# Antibody variants against a HicB-like antitoxin

A tyrosine on one of the target's strands sits at the centre of this site, surrounded by the antibody's heavy-chain loops. The target is a HicB-like antitoxin domain-containing protein from Ligilactobacillus, and the binder is an antibody Fv.

Target sequence: MEETFVAYPIVITPEKNNEYYQYLVFLPDFGTYCQANSIIEALRVAVKFIRDYALTNELPPMKLELPHSIGEQLVTFVNLEMSN

Starting design: VH: QVQLVESGGGVVRPGRSLRLSCAASGFTFSSSDMNWVRQAPGKGLEWVAYIVAYSIYSYYRDSVKGRFTISRDDSKNTLYLQMNSLRTEDTAVYYCARNLRVKVRGMYIPLAFEVWGLGTTVTVSS VL: DIVMTQSPLSLSVTPGEPASISCRSSQSLVFVYGNSLLDWYLQKPGHSPQLLIYLASNRASGVPDRFSGSGSGTEYTLKISRVEAEDVGVYYCMQMLNNIATFGQGTKLEIK

In silico complex, binder last:
């Protein structure tokens, strides 16, 4: 069994509604969004998406640079272990 | 009631600059993904540039990289295309377009150009 | 870049008859969960383009059910079950995998 670690940046942007606070989670290497109700959920949904993507697609090359945050954005890596 | 209106087109000589604007109304602009698409006279559609919601990322066709800059001002509900070092092959009608967001199993995929403007004409000639 | 190739480039159709347009991509357009990132657009004479089909087979709002899309991988088809006069225009397929969009060359549909 060979294990591979991958890391991808995500950009978490808060979206306020009249009654609740949501987060838009953008995965730039994948060109897609997730929606989450907390920062912790944002990390979890990003990891789930990358695992699901890998089931049918080759993962994009890793870039180990974080973009600078703009305004209220949080920019971080998600790290995950991939099994072969 | 969703509307996109382009402006700023005109006739310019090669090597000059032009800035296009796209005024948006009837939807939440800051959370929308936006594109520029062009069409040369008598030719097909050609995608130019794409900017993600909240100005997170921008993407360009290879032939305009380094010359064109897509940007947005969310406080003015306006999308921009700054076109520098214009060439005759940049002559076209320029459309702005908003992506449809499609939800697939908890994801939103910004795809498909659901809403289009009427276009603004750019002519680059000597 | 992903190259999109349409055929035929021109169609002349008798009203009431079916029409079919194919689109081939230079690589698979399948994204996560088996979804194909392939759209179809119609540009009527003198108008801006309008979305017909997204994700290969979903009709956009207000599009008549005589339009249907199918395909997966690298091969896609737009069908019109009974062509009407208002269907005249140029049809484009488009992909936007990896944040870079490319259109096919267009297929001009005319009425005989």
């Amino acid at each position: 069994m060979e294990e591979t670690f991958v890391a991808y940046p995500i950009v978490i942007t808060p979206e306020k509604n009249n009654e609740y606070y949501q987060y838009l989670v953008f995965l730039p290497d994948f060109g897609t969004y997730c929606q989450a109700n907390s920062i912790i959920e944002a990390l979890r949904v990003a990891v789930k998406f990358i695992r699901d993507y890998a089931l049918t697609n080759e993962l994009p090359p890793m870039k180990l640079e974080l973009p600078h945050s703009i305004g209220e954005q949080l920019v971080t890596f998600v790290n995950l272990e991939m099994s072969n | 009631q969703v509307q996109l209106v382009e402006s700023g087109g005109g006739v310019v000589r090669p090597g000059r600059s032009l800035r296009l604007s796209c005024a948006a109304s009837g939807f939440t602009f800051s959370s929308s993904d936006m594109n520029w698409v062009r069409q040369a006279p008598g030719k097909g559609l050609e995608w130019v540039a794409y900017i993600v919601a909240y100005s997170i990322y921008s993407y360009y066709r290879d032939s305009v990289k380094g010359r064109f800059t897509i940007s947005r001002d969310d406080s003015k509900n306006t999308l921009y295309l700054q076109m520098n070092s214009l060439r005759t092959e940049d002559t076209a009608v320029y459309y702005c377009a908003r992506n449809l967001r499609v939800k697939v199993r908890g994801m939103y995929i910004p795809l498909a150009f659901e809403v289009w403007g009427l276009g603004t004409t750019v002519t680059v000639s000597s | 870049d992903i190259v999109m190739t349409q055929s035929p480039l021109s169609l002349s159709v008798t009203p009431g008859e079916p029409a079919s347009i194919s689109c081939r991509s230079s690589q698979s357009l399948v994204f996560v969960y088996g979804n194909s990132l392939l759209d179809w657009y119609l540009q009527k004479p003198g108008h801006s383009p309008q979305l017909l089909i997204y994700l290969a087979s979903n009709r956009a709002s207000g599009v008549p059910d005589r339009f249907s899309g199918s395909g997966s991988g690298t091969e896609y088809t737009l069908k019109i079950s009974r062509v009407e006069a208002e269907d005249v225009g140029v049809y484009y397929c488009m992909q936007m995998l990896n944040n870079i969009a490319t259109f096919g060359q267009g297929t001009k549909l005319e009425i005989k």

Numbering runs sequentially along each chain, without an antibody scheme. The central tyrosine is target Tyr33. Heavy CDR-H2 covers the strand surface around target Phe26, while light CDR-L1 meets a helix carrying target Phe49, Asp52 and Tyr53. All structures and outcomes here are computed predictions, untested by experiment.

## 1. Heavy Y57I/light F31H

The sequence containing heavy Y57I/light F31H is predicted to bind far more loosely than the start. Originally, heavy Tyr57 lies against target Phe26, Pro28 and Pro67, and light Phe31 against target Phe49 and Tyr53. The candidate cannot be placed reliably, so lost aromatic packing is only a plausible cause.

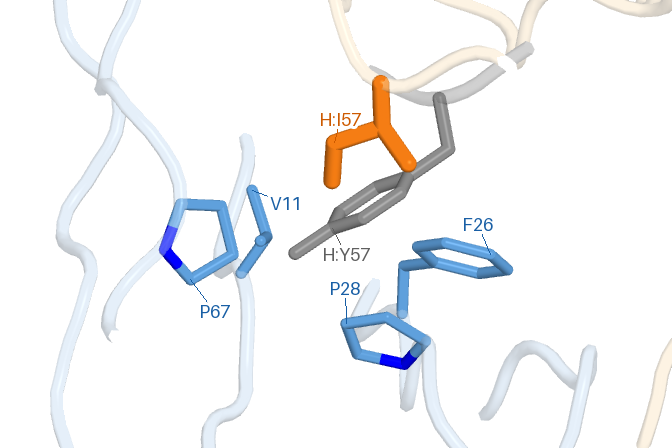
Heavy Y57I beside target Phe26, Pro28 and Pro67, with the old side chain gray, the new one orange and target residues blue. Here and below, any dashes link polar atoms that lie close in one sampled model; some don't hold up in repeat predictions, and the text doesn't count them.

## 2. Heavy D33G/R101I

With heavy D33G/R101I, predicted binding moves sharply downward. Heavy Asp33 in CDR-H1 and heavy Arg101 in CDR-H3 both rest against target Tyr33, and the aspartate hydrogen-bonds to it. Replacing both may dismantle the tyrosine's surroundings, though no dependable structure shows this.

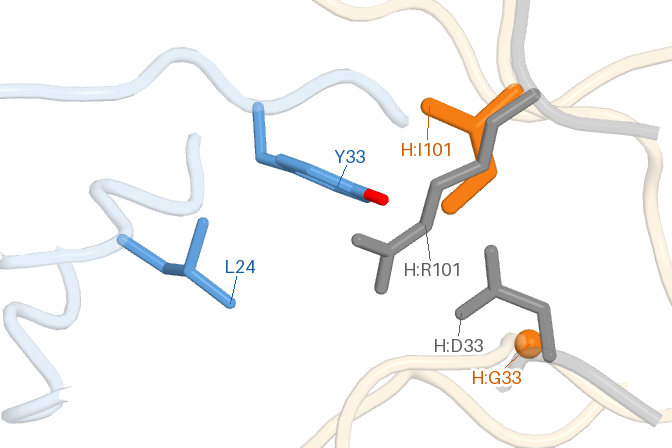
Heavy D33G/R101I with target Leu24 and Tyr33.

## 3. Heavy V52G/Y57N

The modelled complex with the heavy V52G/Y57N variant is less tight than that of the running best. Both original CDR-H2 side chains cover target Phe26, and heavy Val52 also reaches target Tyr33. Glycine and asparagine offer less nonpolar surface, but the candidate's placement is uncertain and the pairing isolates neither replacement.

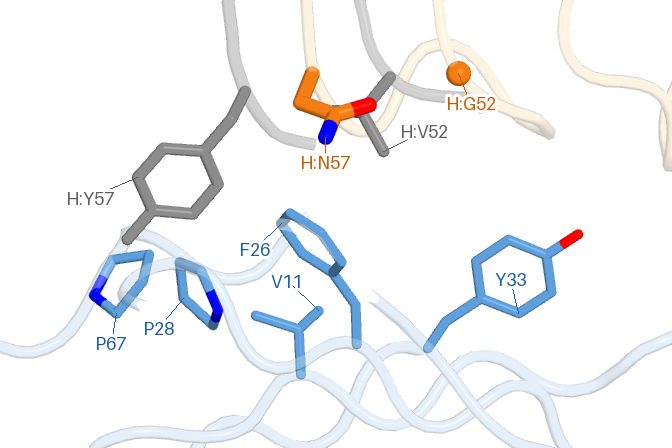
Heavy V52G/Y57N with target Phe26, Pro28, Tyr33 and Pro67.

## 4. Heavy M107E/light F31L

The candidate carrying heavy M107E/light F31L is expected to hold the target much more loosely. Heavy Met107 in CDR-H3 touches target Cys34 and shares target Phe49 with light Phe31. No trustworthy arrangement emerges; a charge in this nonpolar patch, the missing ring, or both could be responsible.

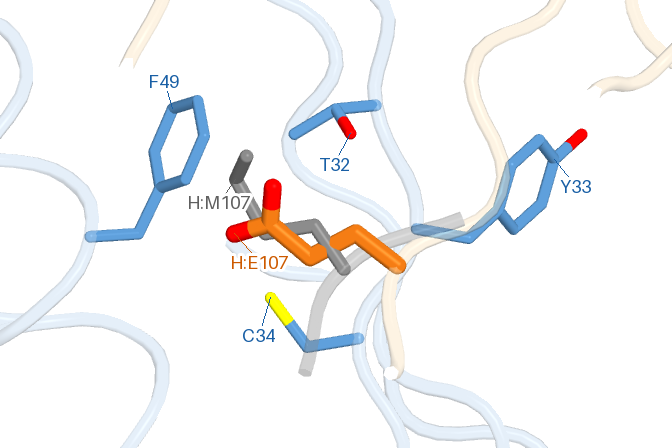
Heavy M107E near target Cys34 and Phe49.

## 5. Heavy V52G

Heavy V52G alone moves predicted binding in neither direction. Glycine gives up the valine's packing against target Phe26 and only grazes target Tyr33. This tolerance suggests that the loss in candidate 3 comes from heavy Y57N or from the combination. The start remains the running best.

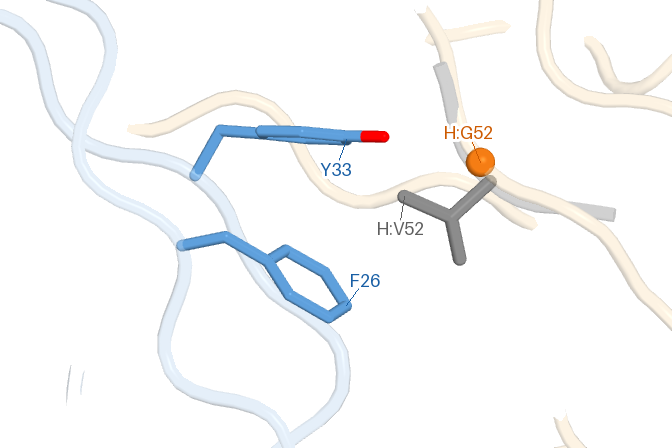
Heavy V52G with target Phe26 and Tyr33.

## 6. Heavy S31K

The heavy S31K variant is computed to bind about as tightly as the running best. The CDR-H1 serine has no lasting target contact, whereas lysine forms a salt bridge with target Glu15. The cost of drawing both charges from water may cancel the gain, and the replacement is not kept.

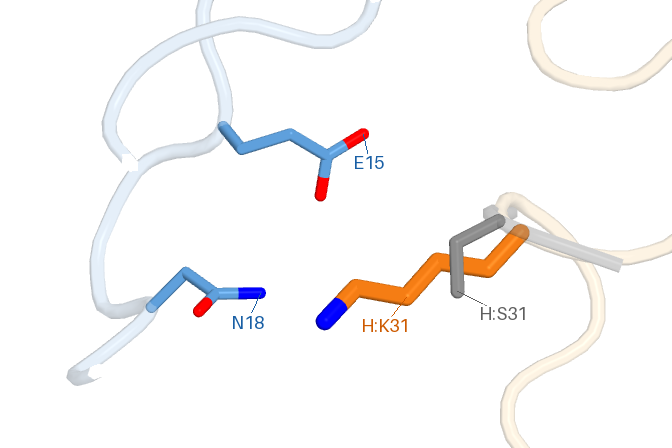
Heavy S31K with target Glu15 and Asn18.

## 7. Heavy G106L/light V32Y

The sequence containing heavy G106L/light V32Y binds with essentially unchanged predicted tightness. Heavy Gly106 in CDR-H3 skims target Tyr33, Cys34 and Gln35, while leucine reaches target Val45 and Lys48. Light Tyr32 retains the valine's contacts with target Phe49 and Asp52 but loses target Tyr53. Gains and losses may balance, and neither replacement carries forward.

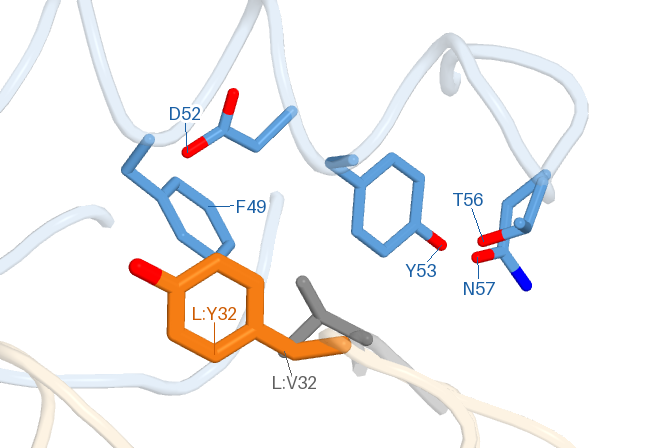
Light V32Y with target Phe49, Asp52 and Tyr53.

## 8. Heavy Y108L

For heavy Y108L, the direction of predicted binding is steeply upward. Leucine preserves this CDR-H3 position's backbone hydrogen bonds to target Thr32 and Tyr33 and its packing against target Tyr33 and Gln35. The tyrosine's hydrogen bond to target Gln35 disappears, while light Phe31 gains a backbone hydrogen bond to target Asn57. A smaller side chain may seat the loop more comfortably, although the contacts hardly explain so large a gain. This candidate becomes the running best.

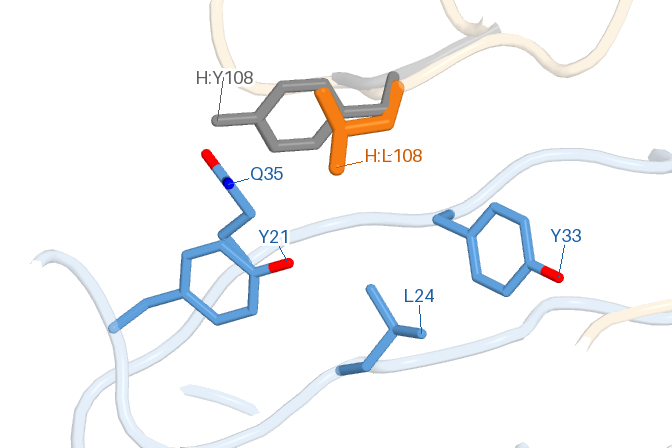
Heavy Y108L among target Tyr21, Leu24, Tyr33 and Gln35.

## 9. Heavy I56A/G106D

The complex with the heavy I56A/G106D variant is predicted to be tighter than that of the running best. Heavy Ala56 gives up the isoleucine's packing against target Val11 and Phe26 and just brushes target Gln73. Heavy Asp106 gains a backbone-to-backbone hydrogen bond with target Gln35, while heavy Leu108 loses its packing against target Tyr33. Better pairing with the target strand may outweigh those losses, but neither replacement is tested alone. Both carry forward.

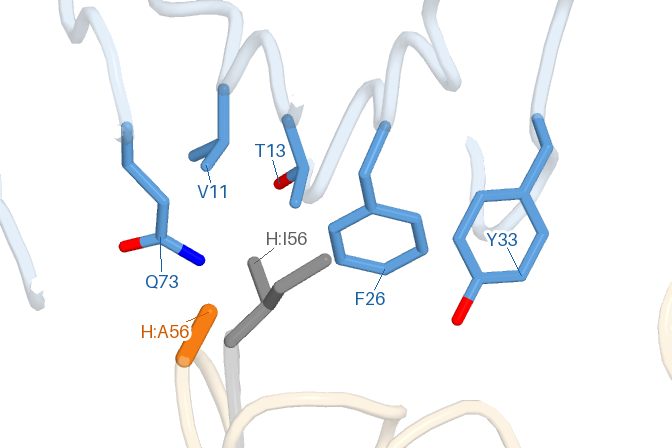
Heavy I56A with target Val11, Phe26 and Gln73.

## 10. Heavy I109Y

The sequence containing heavy I109Y is modelled as binding far more loosely. Either residue makes only glancing contact with target Thr32. Elsewhere, heavy Pro110 leaves target Gly31 and light Phe31 loses target Thr32 and Asn57, despite new packing by heavy Lys103 and light Val32. The bulky ring probably disturbs how CDR-H3 and CDR-L1 sit.

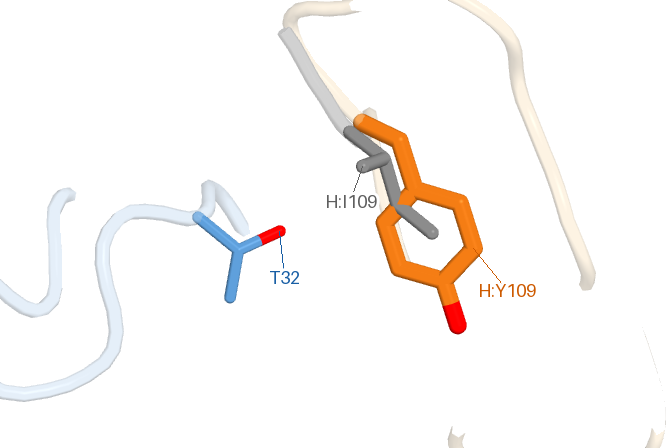
Heavy I109Y beside target Thr32.

## 11. Heavy D106F/light Y33R

Predicted binding stays level with heavy D106F/light Y33R. Heavy Phe106 keeps the backbone bond to target Gln35 and adds packing against target Cys34, Val45, Lys48 and Phe49. Light Arg33 trades the tyrosine's hydrogen bond and packing with target Asp52 for a salt bridge, and heavy Arg105 pairs with the same aspartate. The added contacts bring no net benefit, so the running best stands.

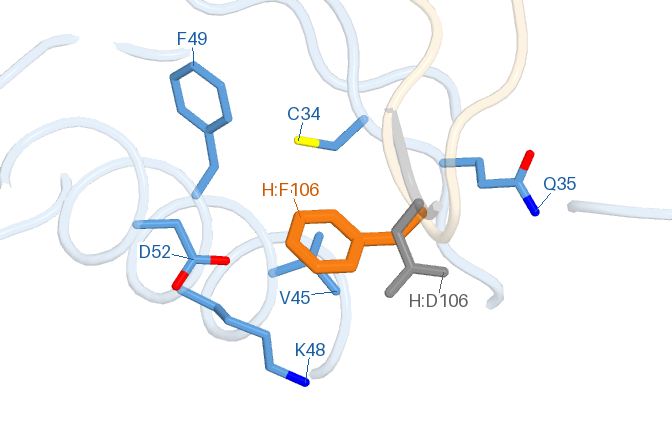
Heavy D106F with target Cys34, Gln35, Val45, Lys48 and Phe49.

## 12. Light Y33A

The light Y33A variant is expected to bind far less tightly than the running best. The tyrosine lies against target Asp52 and hydrogen-bonds to it, whereas alanine makes no stable contact. Packing gained elsewhere apparently cannot replace this hold on the helix.

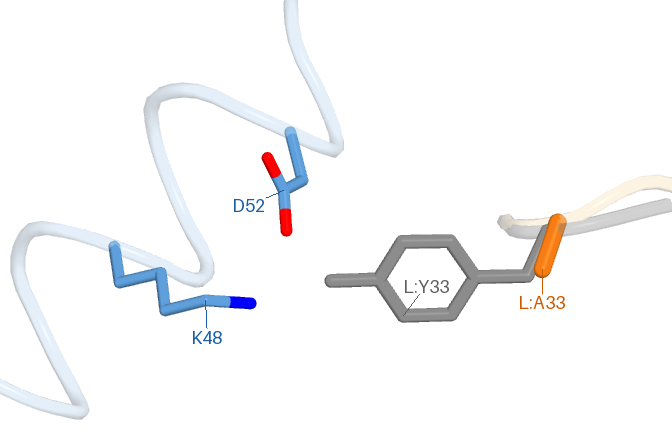
Light Y33A with target Lys48 and Asp52.

## 13. Heavy Y57T

The candidate containing heavy Y57T is predicted to bind more loosely. Threonine still meets target Phe26 but no longer reaches target Pro28 or Pro67. Aromatic rings stack well against proline, which may explain this loss and contribute to those in candidates 1 and 3.

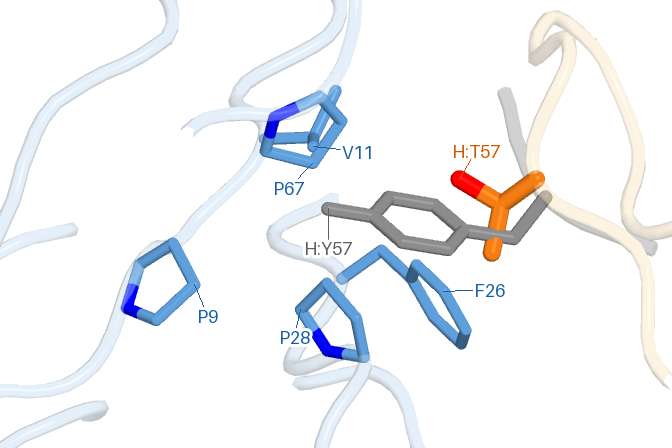
Heavy Y57T with target Phe26, Pro28 and Pro67.

## 14. Heavy D33E/L108I

Heavy D33E/L108I sends computed binding downward. Heavy Glu33 keeps the aspartate's contacts with target Tyr33, and heavy Ile108 keeps the backbone bonds while adding packing against target Gln35. However, heavy Arg101 loses its hydrogen bond and packing with target Tyr33, and heavy Pro110 leaves target Gly31. The longer acid may displace the arginine, though its effect is not isolated.

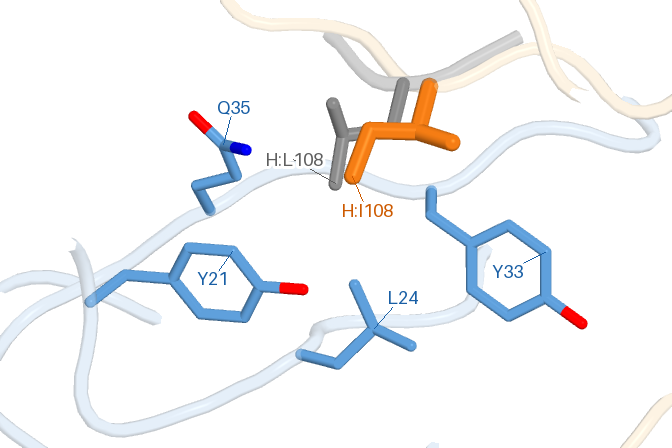
Heavy L108I with target Tyr21, Tyr33 and Gln35.

## 15. Heavy M107I/L108I

The modelled complex with the heavy M107I/L108I variant is tighter than that of the running best. Heavy Ile107 rests on target Phe49 as methionine does. Heavy Ile108 keeps its backbone pairing with target Tyr33, loses the bond to target Thr32, and shifts its packing from target Tyr21 to Tyr33 and Gln35. Beta-branched residues favor an extended backbone, which may suit this pairing. Since heavy L108I also appears in candidate 14, its value alone is unclear. Both replacements carry forward.

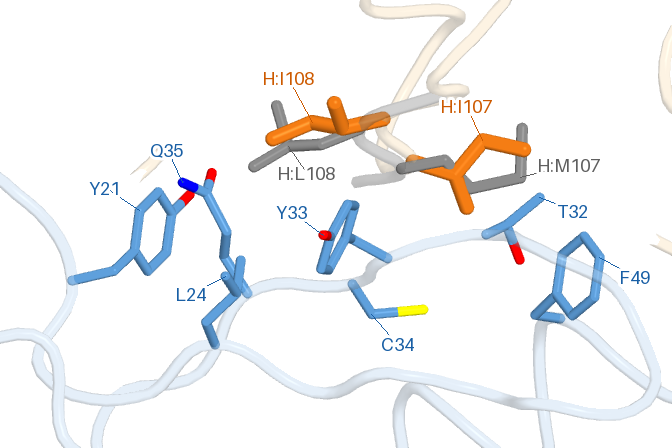
Heavy M107I/L108I with target Thr32, Tyr33, Gln35 and Phe49.

## 16. Heavy A56S

The sequence containing heavy A56S is predicted to bind much more loosely. In the running best, heavy Ala56 now nestles against target Val11 and Phe26, while serine only skims target His68, Ile70 and Gln73. Heavy Ala53 also loses its backbone hydrogen bond to target Tyr33, and heavy Tyr54 and Tyr59 lose packing. A hydroxyl at this nonpolar spot seems to unsettle CDR-H2.

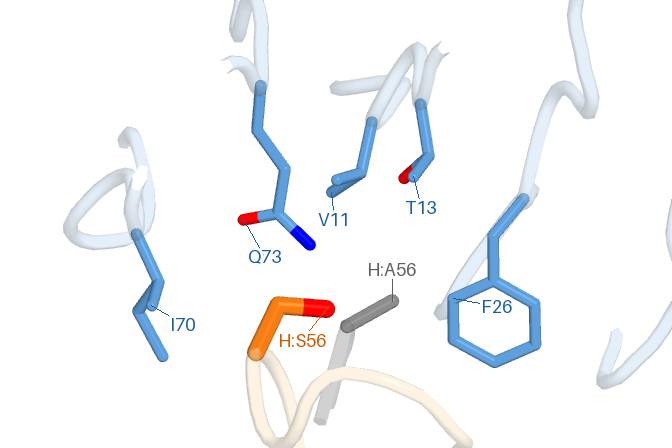
Heavy A56S with target Val11, Phe26, Ile70 and Gln73.

## 17. Light V32I

Light V32I produces no clear shift in predicted binding. Isoleucine meets target Phe49, Asp52 and Tyr53 just as valine does. The extra carbon appears to add little, and valine stays.

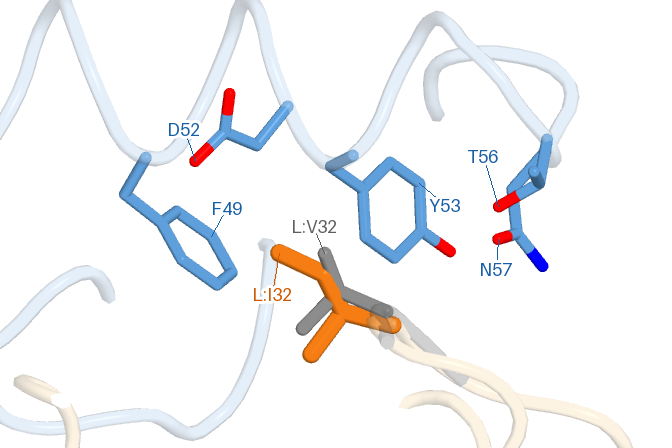
Light V32I with target Phe49, Asp52 and Tyr53.

## The final design and what the target wants

Candidate 15 is the overall best, with far stronger predicted binding than the start and a confidently modelled interface. It carries heavy I56A/G106D/M107I/Y108I and an unchanged light chain. In this complex, heavy Asp106 forms a salt bridge with target Lys48.

Final sequence: VH: QVQLVESGGGVVRPGRSLRLSCAASGFTFSSSDMNWVRQAPGKGLEWVAYIVAYSAYSYYRDSVKGRFTISRDDSKNTLYLQMNSLRTEDTAVYYCARNLRVKVRDIIIPLAFEVWGLGTTVTVSS VL: DIVMTQSPLSLSVTPGEPASISCRSSQSLVFVYGNSLLDWYLQKPGHSPQLLIYLASNRASGVPDRFSGSGSGTEYTLKISRVEAEDVGVYYCMQMLNNIATFGQGTKLEIK

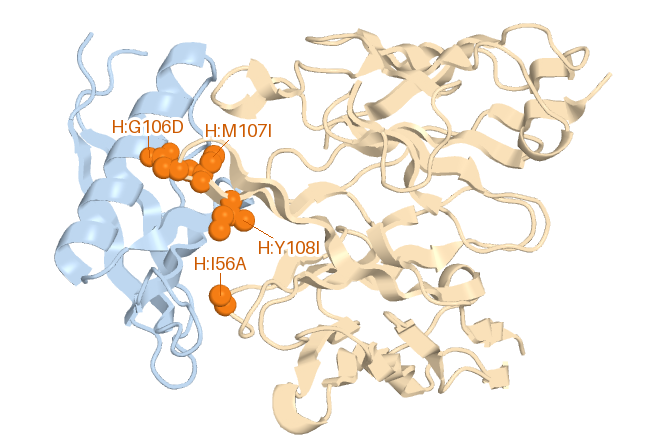
The whole final complex, with the target pale blue, the binder pale orange and side chains that differ from the start as orange spheres.

The predictions favor enclosing target Tyr33 with heavy Asp33, Arg101 and Pro110, and pairing with its backbone through heavy position 108. Leucine outperforms tyrosine there, and isoleucines at both heavy 107 and 108 do better still. Around target Phe26, they favor tyrosine at heavy 57 and a nonpolar residue, as small as alanine, at heavy 56. Along the helix, they favor light Tyr33 against target Asp52, with nonpolar heavy Ile107 and light Phe31 over target Phe49, although light 31 is only varied alongside other replacements.

Heavy positions 31, 52 and 106 and light position 32 appear tolerant, and extra contacts alone do not ensure stronger predicted binding. The predictions argue against serine at heavy 56, a smaller residue at heavy 57, tyrosine at heavy 109 and alanine at light 33. Less certainly, because the evidence comes from paired replacements, they also disfavor an acid at heavy 107 and changes to heavy Asp33 or Arg101.